Interviewer: The target is a Panacea domain-containing protein, with this sequence: MSYTAKEVAKWFLNYNQYEQKVYGDTEYISDSKLQKLLYYAYGAYLAIYDQRLFDEPIQAGQHGPFVQSVYEAYKHFGLKGITEFEPLQEVFSEQAQSVLQWVYENFGQYTAWALRNMTHAEDPWQEAIANSAMSDAAIVAFFQRNYVEVV

The starting design is a 68-residue minibinder: MEKKYPRVYVFFKKRGEEKVNYMIDDDLDEGASEEFVNKLVDEITEFLNKNGYEVVETVKLPIYQKER

Computed backbone of the complex, before any changes:
């Protein structure tokens, strides 16, 4: 079962809010950073489970991968960290939560700038037509080679 | 479980320039430890500094390992 891209985005934002409550000095996530986390979670989940985390296309934007619906939801924050925390309407599977936590913890520590530049250097973005949907096949091939393995 | 770092990005620029360059190390053994990668990054950073560059950001990325 796939989720909506916005529901996945809400998961990351709620997790960030949880960290704010626990540690008090965690930075809020900008829309640009959120988009990269969505992309890396989508790619990892697809490469591991052969299932789409969400069905919305990921566009190969000038500033890296992005999902239009999530952009529309949070663009009013501009370049600032998102402080809108909506309750989840879905229960994420253990498999999905494992991937989301891994992405948050390992990719989320880096700046939106670094994540964008990583995507620009990686095959799935480079092979896509500008502002068009990125290929699932290209994403799977790259993530299976570089980011995931089955032990 | 011990983290492995098969992929490292070093983003750098020449002092006084805005163009960002990168170096990717993506052929590290699956057993590359954090200590090994940190030493490698330190050596790369020192080399770049001596040659008129500055490191902007370093990214170390582990593998997601599915158990089962």
């Amino acid at each position: 079962m796939s989720y909506t891209a916005k529901e996945v985005a809400k998961w990351f934002l709620n997790y960030n809010q949880y960290e704010q409550k626990v540690y008090g000095d965690t930075e809020y996530i900008s829309d640009s950073k959120l988009q990269k986390l969505l992309y890396y979670a989508y790619g990892a989940y697809l490469a591991i489970y052969d299932q789409r985390l969400f069905d919305e296309p990921i566009q190969a934007g000038q500033h890296g991968p992005f999902v239009q619906s999530v952009y529309e939801a949070y663009k009013h924050f501009g370049l600032k960290g998102i402080t809108e925390f909506e309750p989840l309407q879905e229960v994420f599977s253990e498999q999905a939560q494992s991937v989301l936590q891994w992405v948050y913890e390992n990719f989320g520590q880096y700046t939106a700038w670094a994540l964008r530049n990583m995507t620009h250097a990686e095959d799935p973005w480079q092979e896509a037509i500008a502002n068009s949907a990125m290929s699932d096949a290209a994403i799977v091939a790259f993530f299976q080679r570089n980011y995931v393995e089955v032990v | 479980m011990e983290k492995k770092y098969p992929r490292v990005y070093v983003f750098f620029k020449k002092r006084g320039e805005e163009k960002v360059n990168y170096m990717i190390d993506d052929d590290l053994d699956e057993g590359a430890s954090e200590e090994f990668v940190n030493k490698l990054v330190d050596e790369i950073t020192e080399f770049l500094n001596k040659n008129g560059y500055e490191v902007v950001e370093t990214v170390k990325l582990p593998i997601y390992q599915k158990e089962r």

Where does it sit?

Designer: On a mostly helical surface. The binder's strands cover target Trp113 and Met118, and its tail runs beside target Tyr147 to Glu149. Every structure and outcome here is computed, and none is measured.

Interviewer: Each step alters the parent, the best binder so far. What comes of Val59Pro, Tyr64Trp and Gln65Lys?

Designer: Val59 rests on target Tyr110 and Met118. Tyr64 sits among target Ile48, Val99, Trp102 and Val148 and hydrogen-bonds to Ser98, while Gln65 bonds to target Glu149. The modelled interface improves greatly, making this the parent. Pro59 and Trp64 keep the packing, though both side-chain hydrogen bonds go. A larger ring may fill the pocket better, and proline may stiffen the loop, but neither is tested alone.

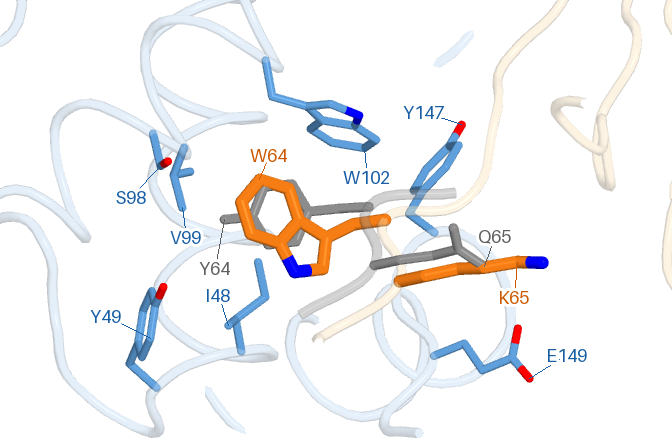
Tyr64Trp and Gln65Lys, with old side chains gray, new ones orange, and target residues including Trp102 and Glu149 blue. These views use one predicted model apiece and draw its polar contacts as dashes; only those that persist from model to model count as bonds in the text.

Interviewer: What about Phe11Trp, Tyr22Glu and Leu61Trp?

Designer: Phe11 touches target Trp113, Ala114, Asn117 and Met118; Tyr22, target Ala121; and Leu61, target Phe107, Tyr110, Met118 and Tyr147. This step is predicted to be very damaging, so the parent stays. No reliable placement emerges, perhaps because the tryptophans overcrowd closely fitted surfaces.

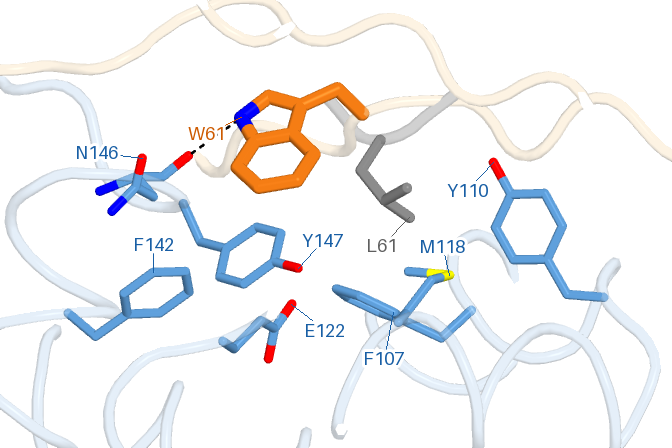
Leu61Trp beside target Phe107, Tyr110, Met118 and Tyr147.

Interviewer: And Asp26Asn with Glu57Gln?

Designer: Asp26 grazes target Asn146, while Glu57 hydrogen-bonds to the side chain and backbone of target Thr111. Predicted affinity is much lower. Asn26 has no lasting contact, and Gln57 only skims its patch. A carboxylate probably accepts those hydrogen bonds better than an amide.

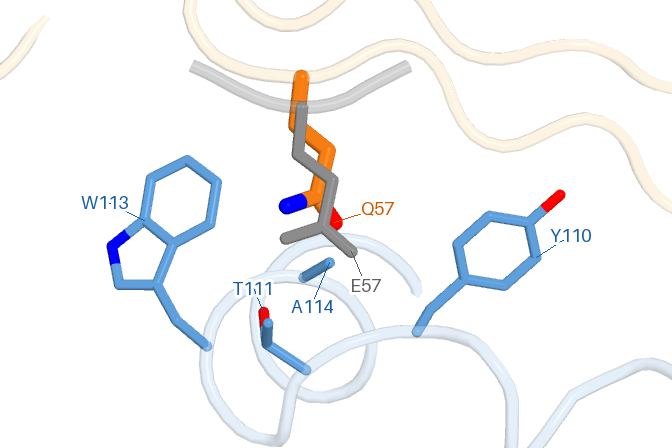
Glu57Gln near target Tyr110, Thr111 and Ala114.

Interviewer: How do Lys3Val and Pro62Ala fare?

Designer: Lys3 has no stable partner in this parent, and Pro62 lies against target Trp102 and Asn106. The modelled interface deteriorates sharply. Val3 is also unengaged, and Ala62 hardly reaches the target, suggesting that proline's ring supplies useful packing or rigidity.

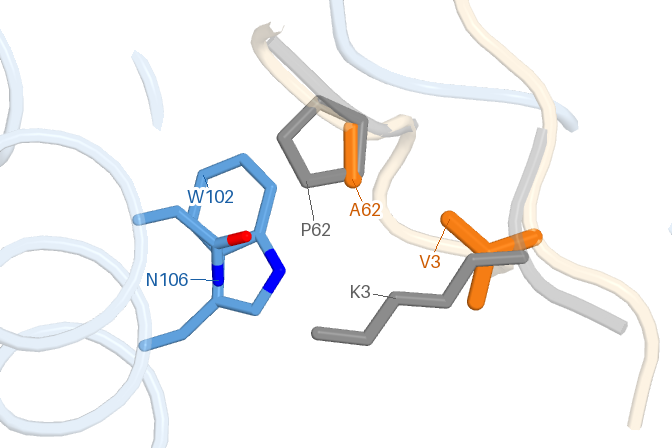
Pro62Ala and Lys3Val with target Trp102 and Asn106.

Interviewer: What follows from Pro6Arg and Trp64Tyr?

Designer: Pro6 makes no regular contact, and Trp64 occupies the pocket by target Trp102. Predicted affinity is higher, and this becomes the parent. Arg6 brushes target Gln144 to Asn146, Tyr64 regains its bond to target Ser98, and binder Arg7 forms a salt bridge with target Glu122. Either substitution could be responsible.

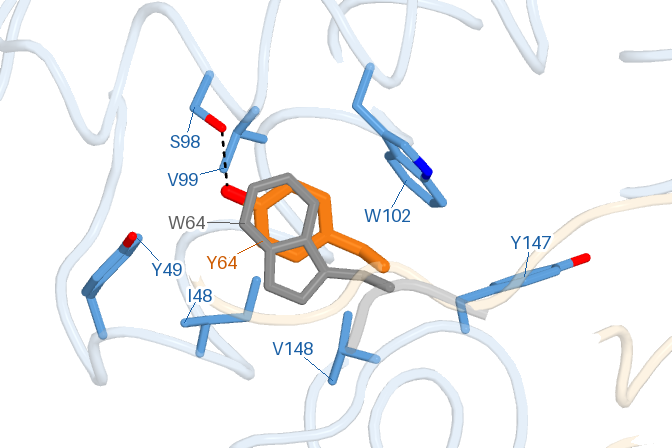
Trp64Tyr among target Ile48, Ser98, Val99 and Trp102.

Interviewer: And Tyr9Phe with Glu57Arg?

Designer: Tyr9 touches target Met118 and hydrogen-bonds to Glu122, while Glu57 holds target Thr111. The pair is predicted to be severely damaging, and the binder's position becomes uncertain. Phenylalanine lacks the hydroxyl and arginine replaces an acceptor with a donor, so both polar anchors are probably lost.

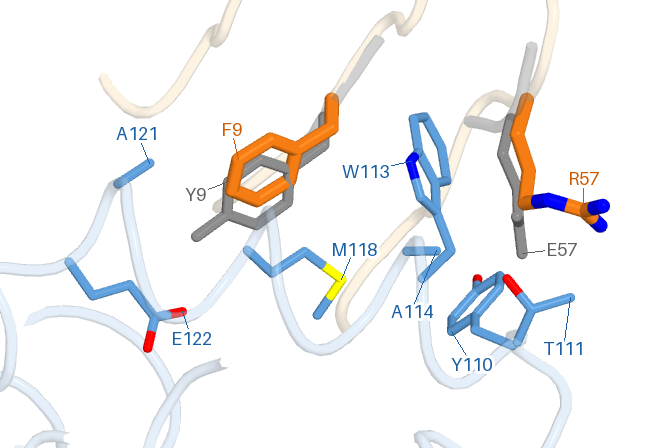
Tyr9Phe and Glu57Arg with target Thr111, Met118 and Glu122.

Interviewer: What about Arg7Leu, Ile63Lys and Lys66Arg?

Designer: Besides its salt bridge, Arg7 contacts target Phe142, Asn146 and Tyr147. Ile63 meets target Val148 and Glu149, and Lys66 lies on target Ile48, Tyr49 and Val150. Predicted affinity is far lower. There is no dependable structure from which to assign blame.

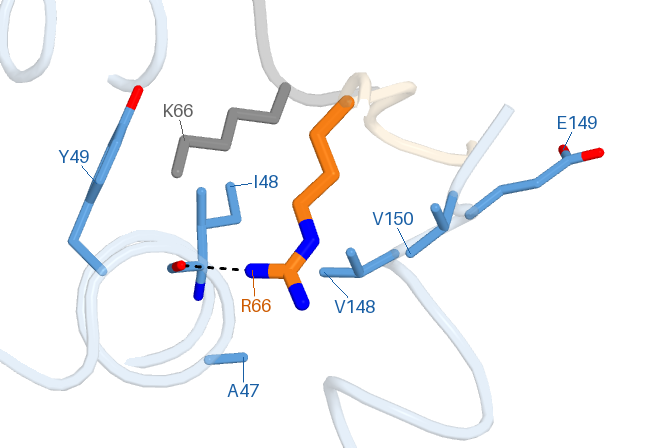
Lys66Arg beside target Ile48, Tyr49, Glu149 and Val150.

Interviewer: Suppose Ile63Lys comes with Asp26Val and Pro59Val?

Designer: Ile63 again starts on target Val148 and Glu149, Asp26 near target Asn146, and Pro59 on target Tyr110 and Met118. The step is predicted to be tolerated, with no real gain, so the parent stays. Lys63 hydrogen-bonds to the backbone of target Arg145, Val59 keeps proline's partners, and Val26 sits free. These positions seem permissive, although effects could cancel.

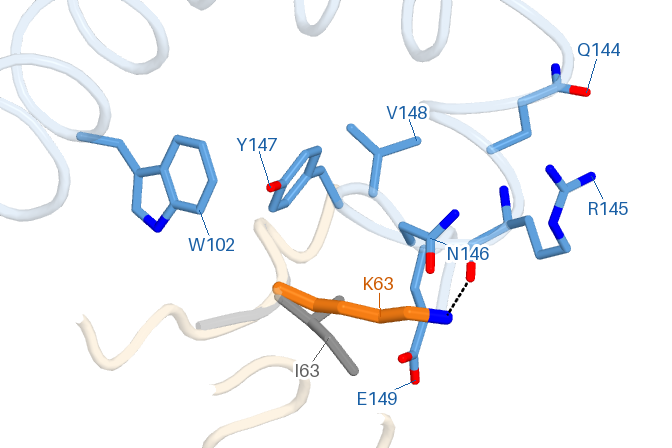
Ile63Lys near target Arg145, Asn146, Tyr147 and Glu149.

Interviewer: And just Arg7Leu with Ile63Lys?

Designer: Arg7 bridges to target Glu122 and hydrogen-bonds to Asn146, while Ile63 leans on target Val148. The modelled interface deteriorates greatly, leaving no trustworthy arrangement. Since Lys63 is tolerated in the previous step, losing Arg7 is the likelier cause.

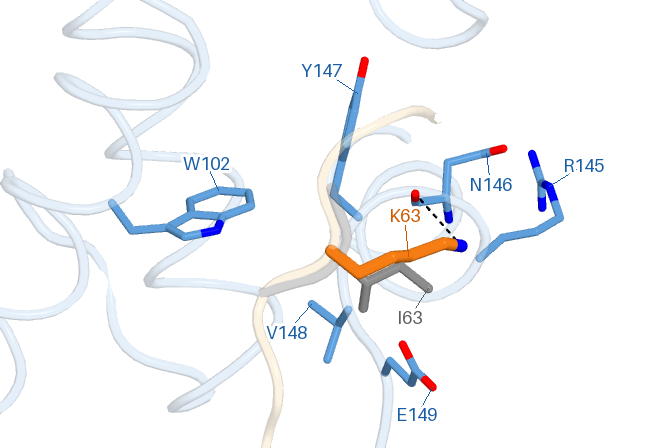
Ile63Lys alongside target Arg145, Val148 and Glu149.

Interviewer: What do Arg7Pro, Phe11Tyr and Pro62Leu do?

Designer: Arg7 has those same partners, Phe11 covers target Trp113 and Met118, and Pro62 touches target Asn106. Together they are predicted to be highly damaging. The binder cannot be placed with confidence. Proline may disrupt the first strand, or the added hydroxyl may suit a largely nonpolar patch poorly.

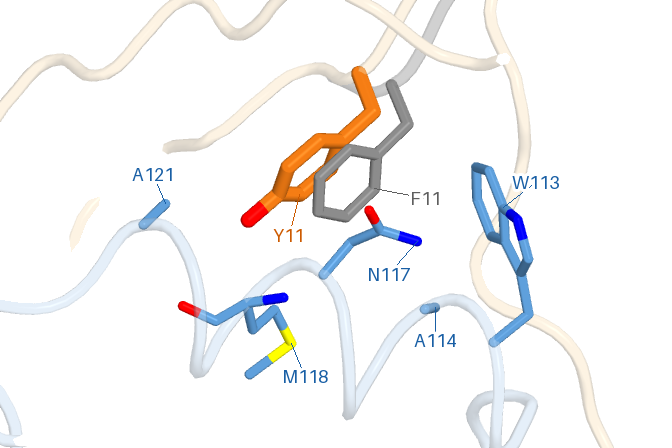
Phe11Tyr, laid onto the parent's pose, with target Trp113, Ala114, Asn117 and Met118.

Interviewer: How about Arg7Asp, Val56Ile and Tyr64Phe?

Designer: Arg7 pairs with target Glu122, Val56 touches target Trp113, and Tyr64 bonds to target Ser98. Predicted affinity is much lower. Ile56 keeps its contact and Asp7 still meets target Asn146 and Tyr147, but the salt bridge goes, and Phe64 has no hydroxyl to offer. Either polar loss could matter.

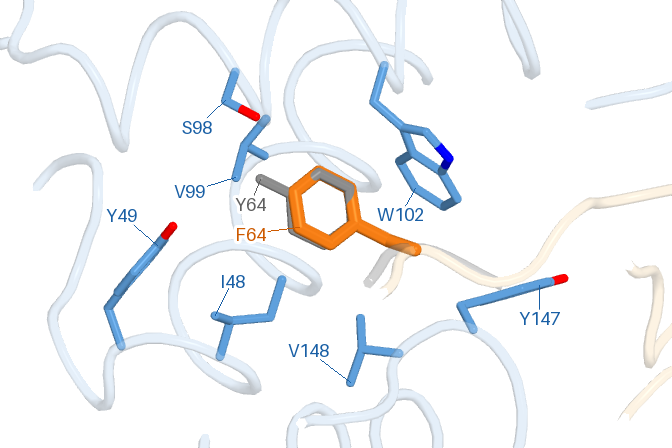
Tyr64Phe among target Ile48, Ser98, Val99 and Trp102.

Interviewer: And Asp26Leu with Tyr64Trp?

Designer: Asp26 only brushes target Asn146, and Tyr64 sits in the pocket, bonded to target Ser98. This is predicted to be strongly advantageous and becomes the parent. Trp64 packs against target Ile48, Ser98, Val99, Trp102 and Val148. Leu26 makes no lasting contact, binder Arg6 settles on target Arg145, and binder Arg7 loses its salt bridge. Tryptophan now features in two large gains, suggesting that its broader ring suits the pocket. If so, Arg6 may have outweighed its earlier removal, though no step separates these effects.

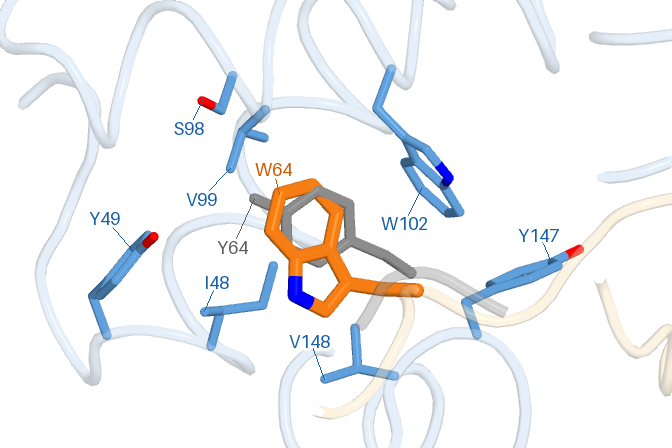
Tyr64Trp among target Ile48, Val99, Trp102 and Val148.

Interviewer: What comes of Arg7Phe and Pro62Ser?

Designer: Arg7 now lies on target Asn146 and Tyr147, and Pro62 on target Trp102 and Asn106. The modelled interface deteriorates markedly. Phe7 adds contact with target Phe142 and Ser62 hydrogen-bonds to target Asn106, but the proline's packing goes, as does a salt bridge from binder Asp29 to target Arg145. The new contacts apparently cannot compensate.

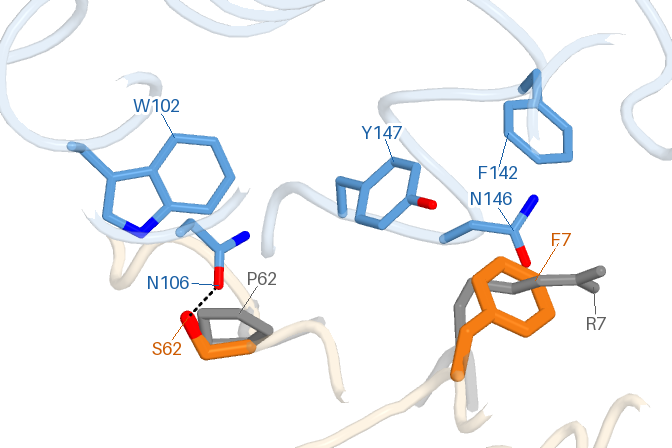
Arg7Phe and Pro62Ser with target Trp102, Asn106, Phe142 and Tyr147.

Interviewer: And Arg7Ala with Pro62Ile?

Designer: Starting from those same contacts, predicted affinity is far lower. Ile62 retains both of proline's partners, whereas Ala7 no longer holds the target, and the Asp29 bridge again disappears. That points tentatively to the missing arginine.

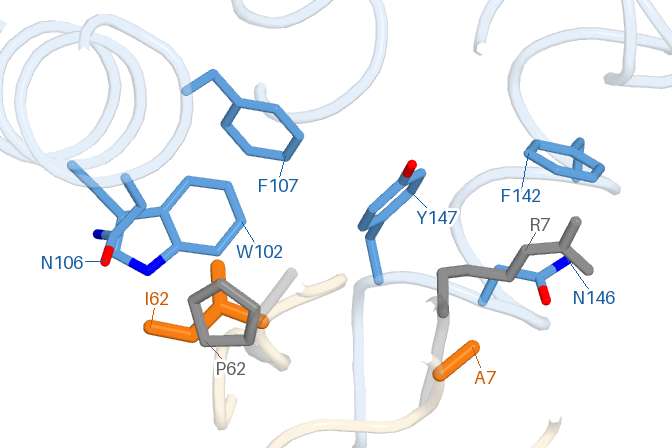
Pro62Ile and Arg7Ala with target Trp102, Asn106, Asn146 and Tyr147.

Interviewer: What about Asp27Glu and Pro62Leu?

Designer: Asp27 forms a salt bridge with target Arg145, and Pro62 rests on target Trp102 and Asn106. Predicted affinity is essentially unchanged, and the parent stays. Glu27 preserves the bridge, while Leu62 touches target Asn106 and bonds to it through the backbone. Proline therefore seems replaceable here, at least with Arg7 present.

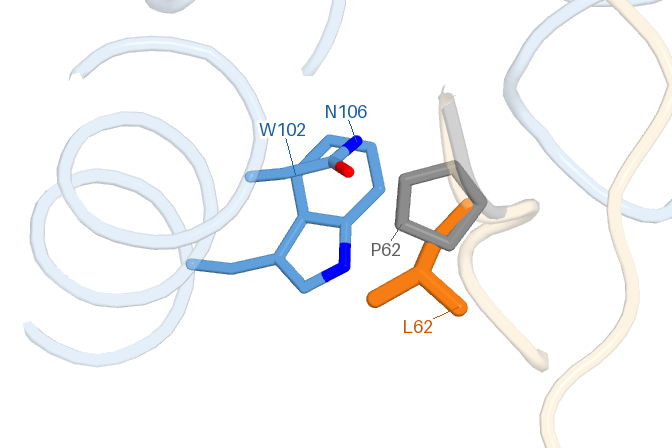
Pro62Leu beside target Trp102 and Asn106.

Interviewer: How do Phe11Leu, Glu57Phe and Lys60Asn fare?

Designer: Phe11 spans target Trp113 to Met118, Glu57 grips target Thr111, and Lys60's backbone bonds to target Tyr110. The step is predicted to be very damaging. Asn60 keeps its bond, but Leu11 loses target Ala114 and Met118, and Phe57 cannot make glutamate's hydrogen bonds. Both losses plausibly contribute.

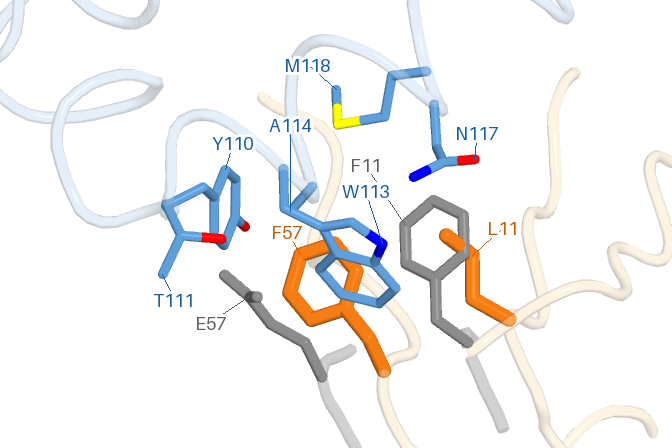
Glu57Phe and Phe11Leu with target Thr111, Trp113, Ala114 and Met118.

Interviewer: And Arg6Lys, Arg7Ile and Tyr9Leu?

Designer: Arg6 bonds to the backbone of target Arg145, Arg7 touches target Asn146 and Tyr147, and Tyr9 bonds to target Glu122. The modelled interface deteriorates severely. The binder shifts, with Lys6 pairing with target Glu27, Ile7 skimming target Gln109 to Thr111, and Leu9 meeting target Tyr110. The replaced side chains probably help set its orientation.

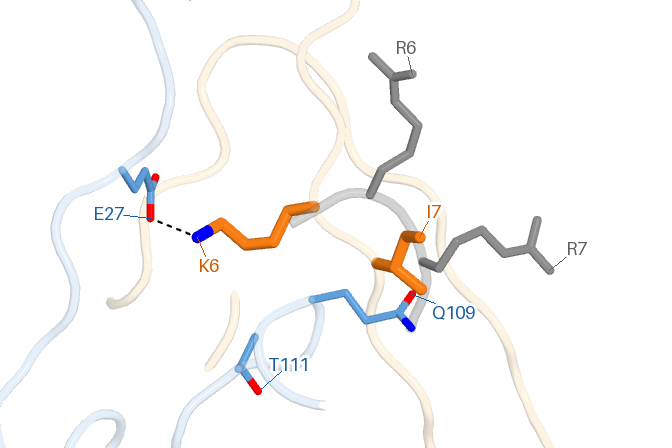
Arg6Lys and Arg7Ile, with the old binder laid onto the new pose, near target Glu27, Gln109 and Thr111.

Interviewer: What do Asp27Tyr and Asp29Asn do?

Designer: Both aspartates form salt bridges with target Arg145. Predicted affinity is lower, so the parent stays. Tyr27 lies against that arginine and Asn29 disengages, suggesting that packing does not fully replace charge pairing.

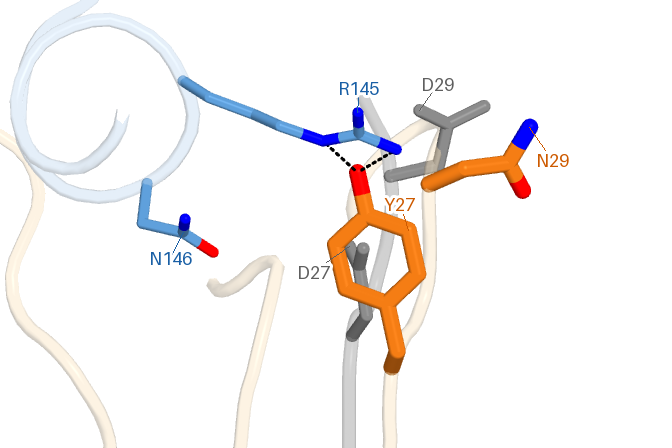
Asp27Tyr and Asp29Asn near target Arg145 and Asn146.

Interviewer: Which design is best overall?

Designer: The parent from the Asp26Leu and Tyr64Trp step, which also carries Pro6Arg, Val59Pro and Gln65Lys. Its interface is confidently modelled, and its predicted affinity is much higher than at the start.

Its sequence is: MEKKYRRVYVFFKKRGEEKVNYMIDLDLDEGASEEFVNKLVDEITEFLNKNGYEVVETPKLPIWKKER

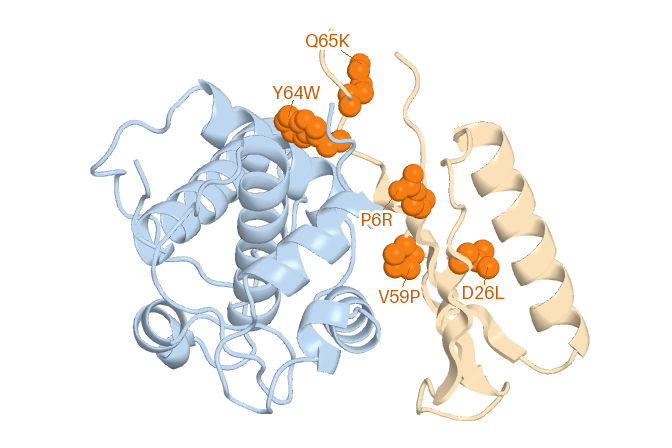
The final complex, with the target pale blue, the binder pale orange, and side chains that differ from the start as orange spheres.

Interviewer: So what does this target want from a binder?

Designer: The predictions favor nonpolar packing held in place by specific polar contacts. That means a large aromatic at binder position 64, probably tryptophan, in the pocket by target Trp102, with binder Phe11 and Leu61 around target Met118. They also favor Glu57 accepting hydrogen bonds from target Thr111, Tyr9 reaching target Glu122, Arg7 lying along target Asn146 and Tyr147, and acids at binder positions 27 and 29 facing target Arg145. Binder positions 26, 59 and 63 appear more flexible, and 62 accepts proline or leucine.

Because substitutions come in groups, individual preferences remain inferences. Still, every step replacing binder Arg7, Tyr9, Phe11 or Glu57 has much lower predicted affinity. The predictions argue against disturbing those residues, crowding the central patch with tryptophans, or neutralizing both acids beside target Arg145.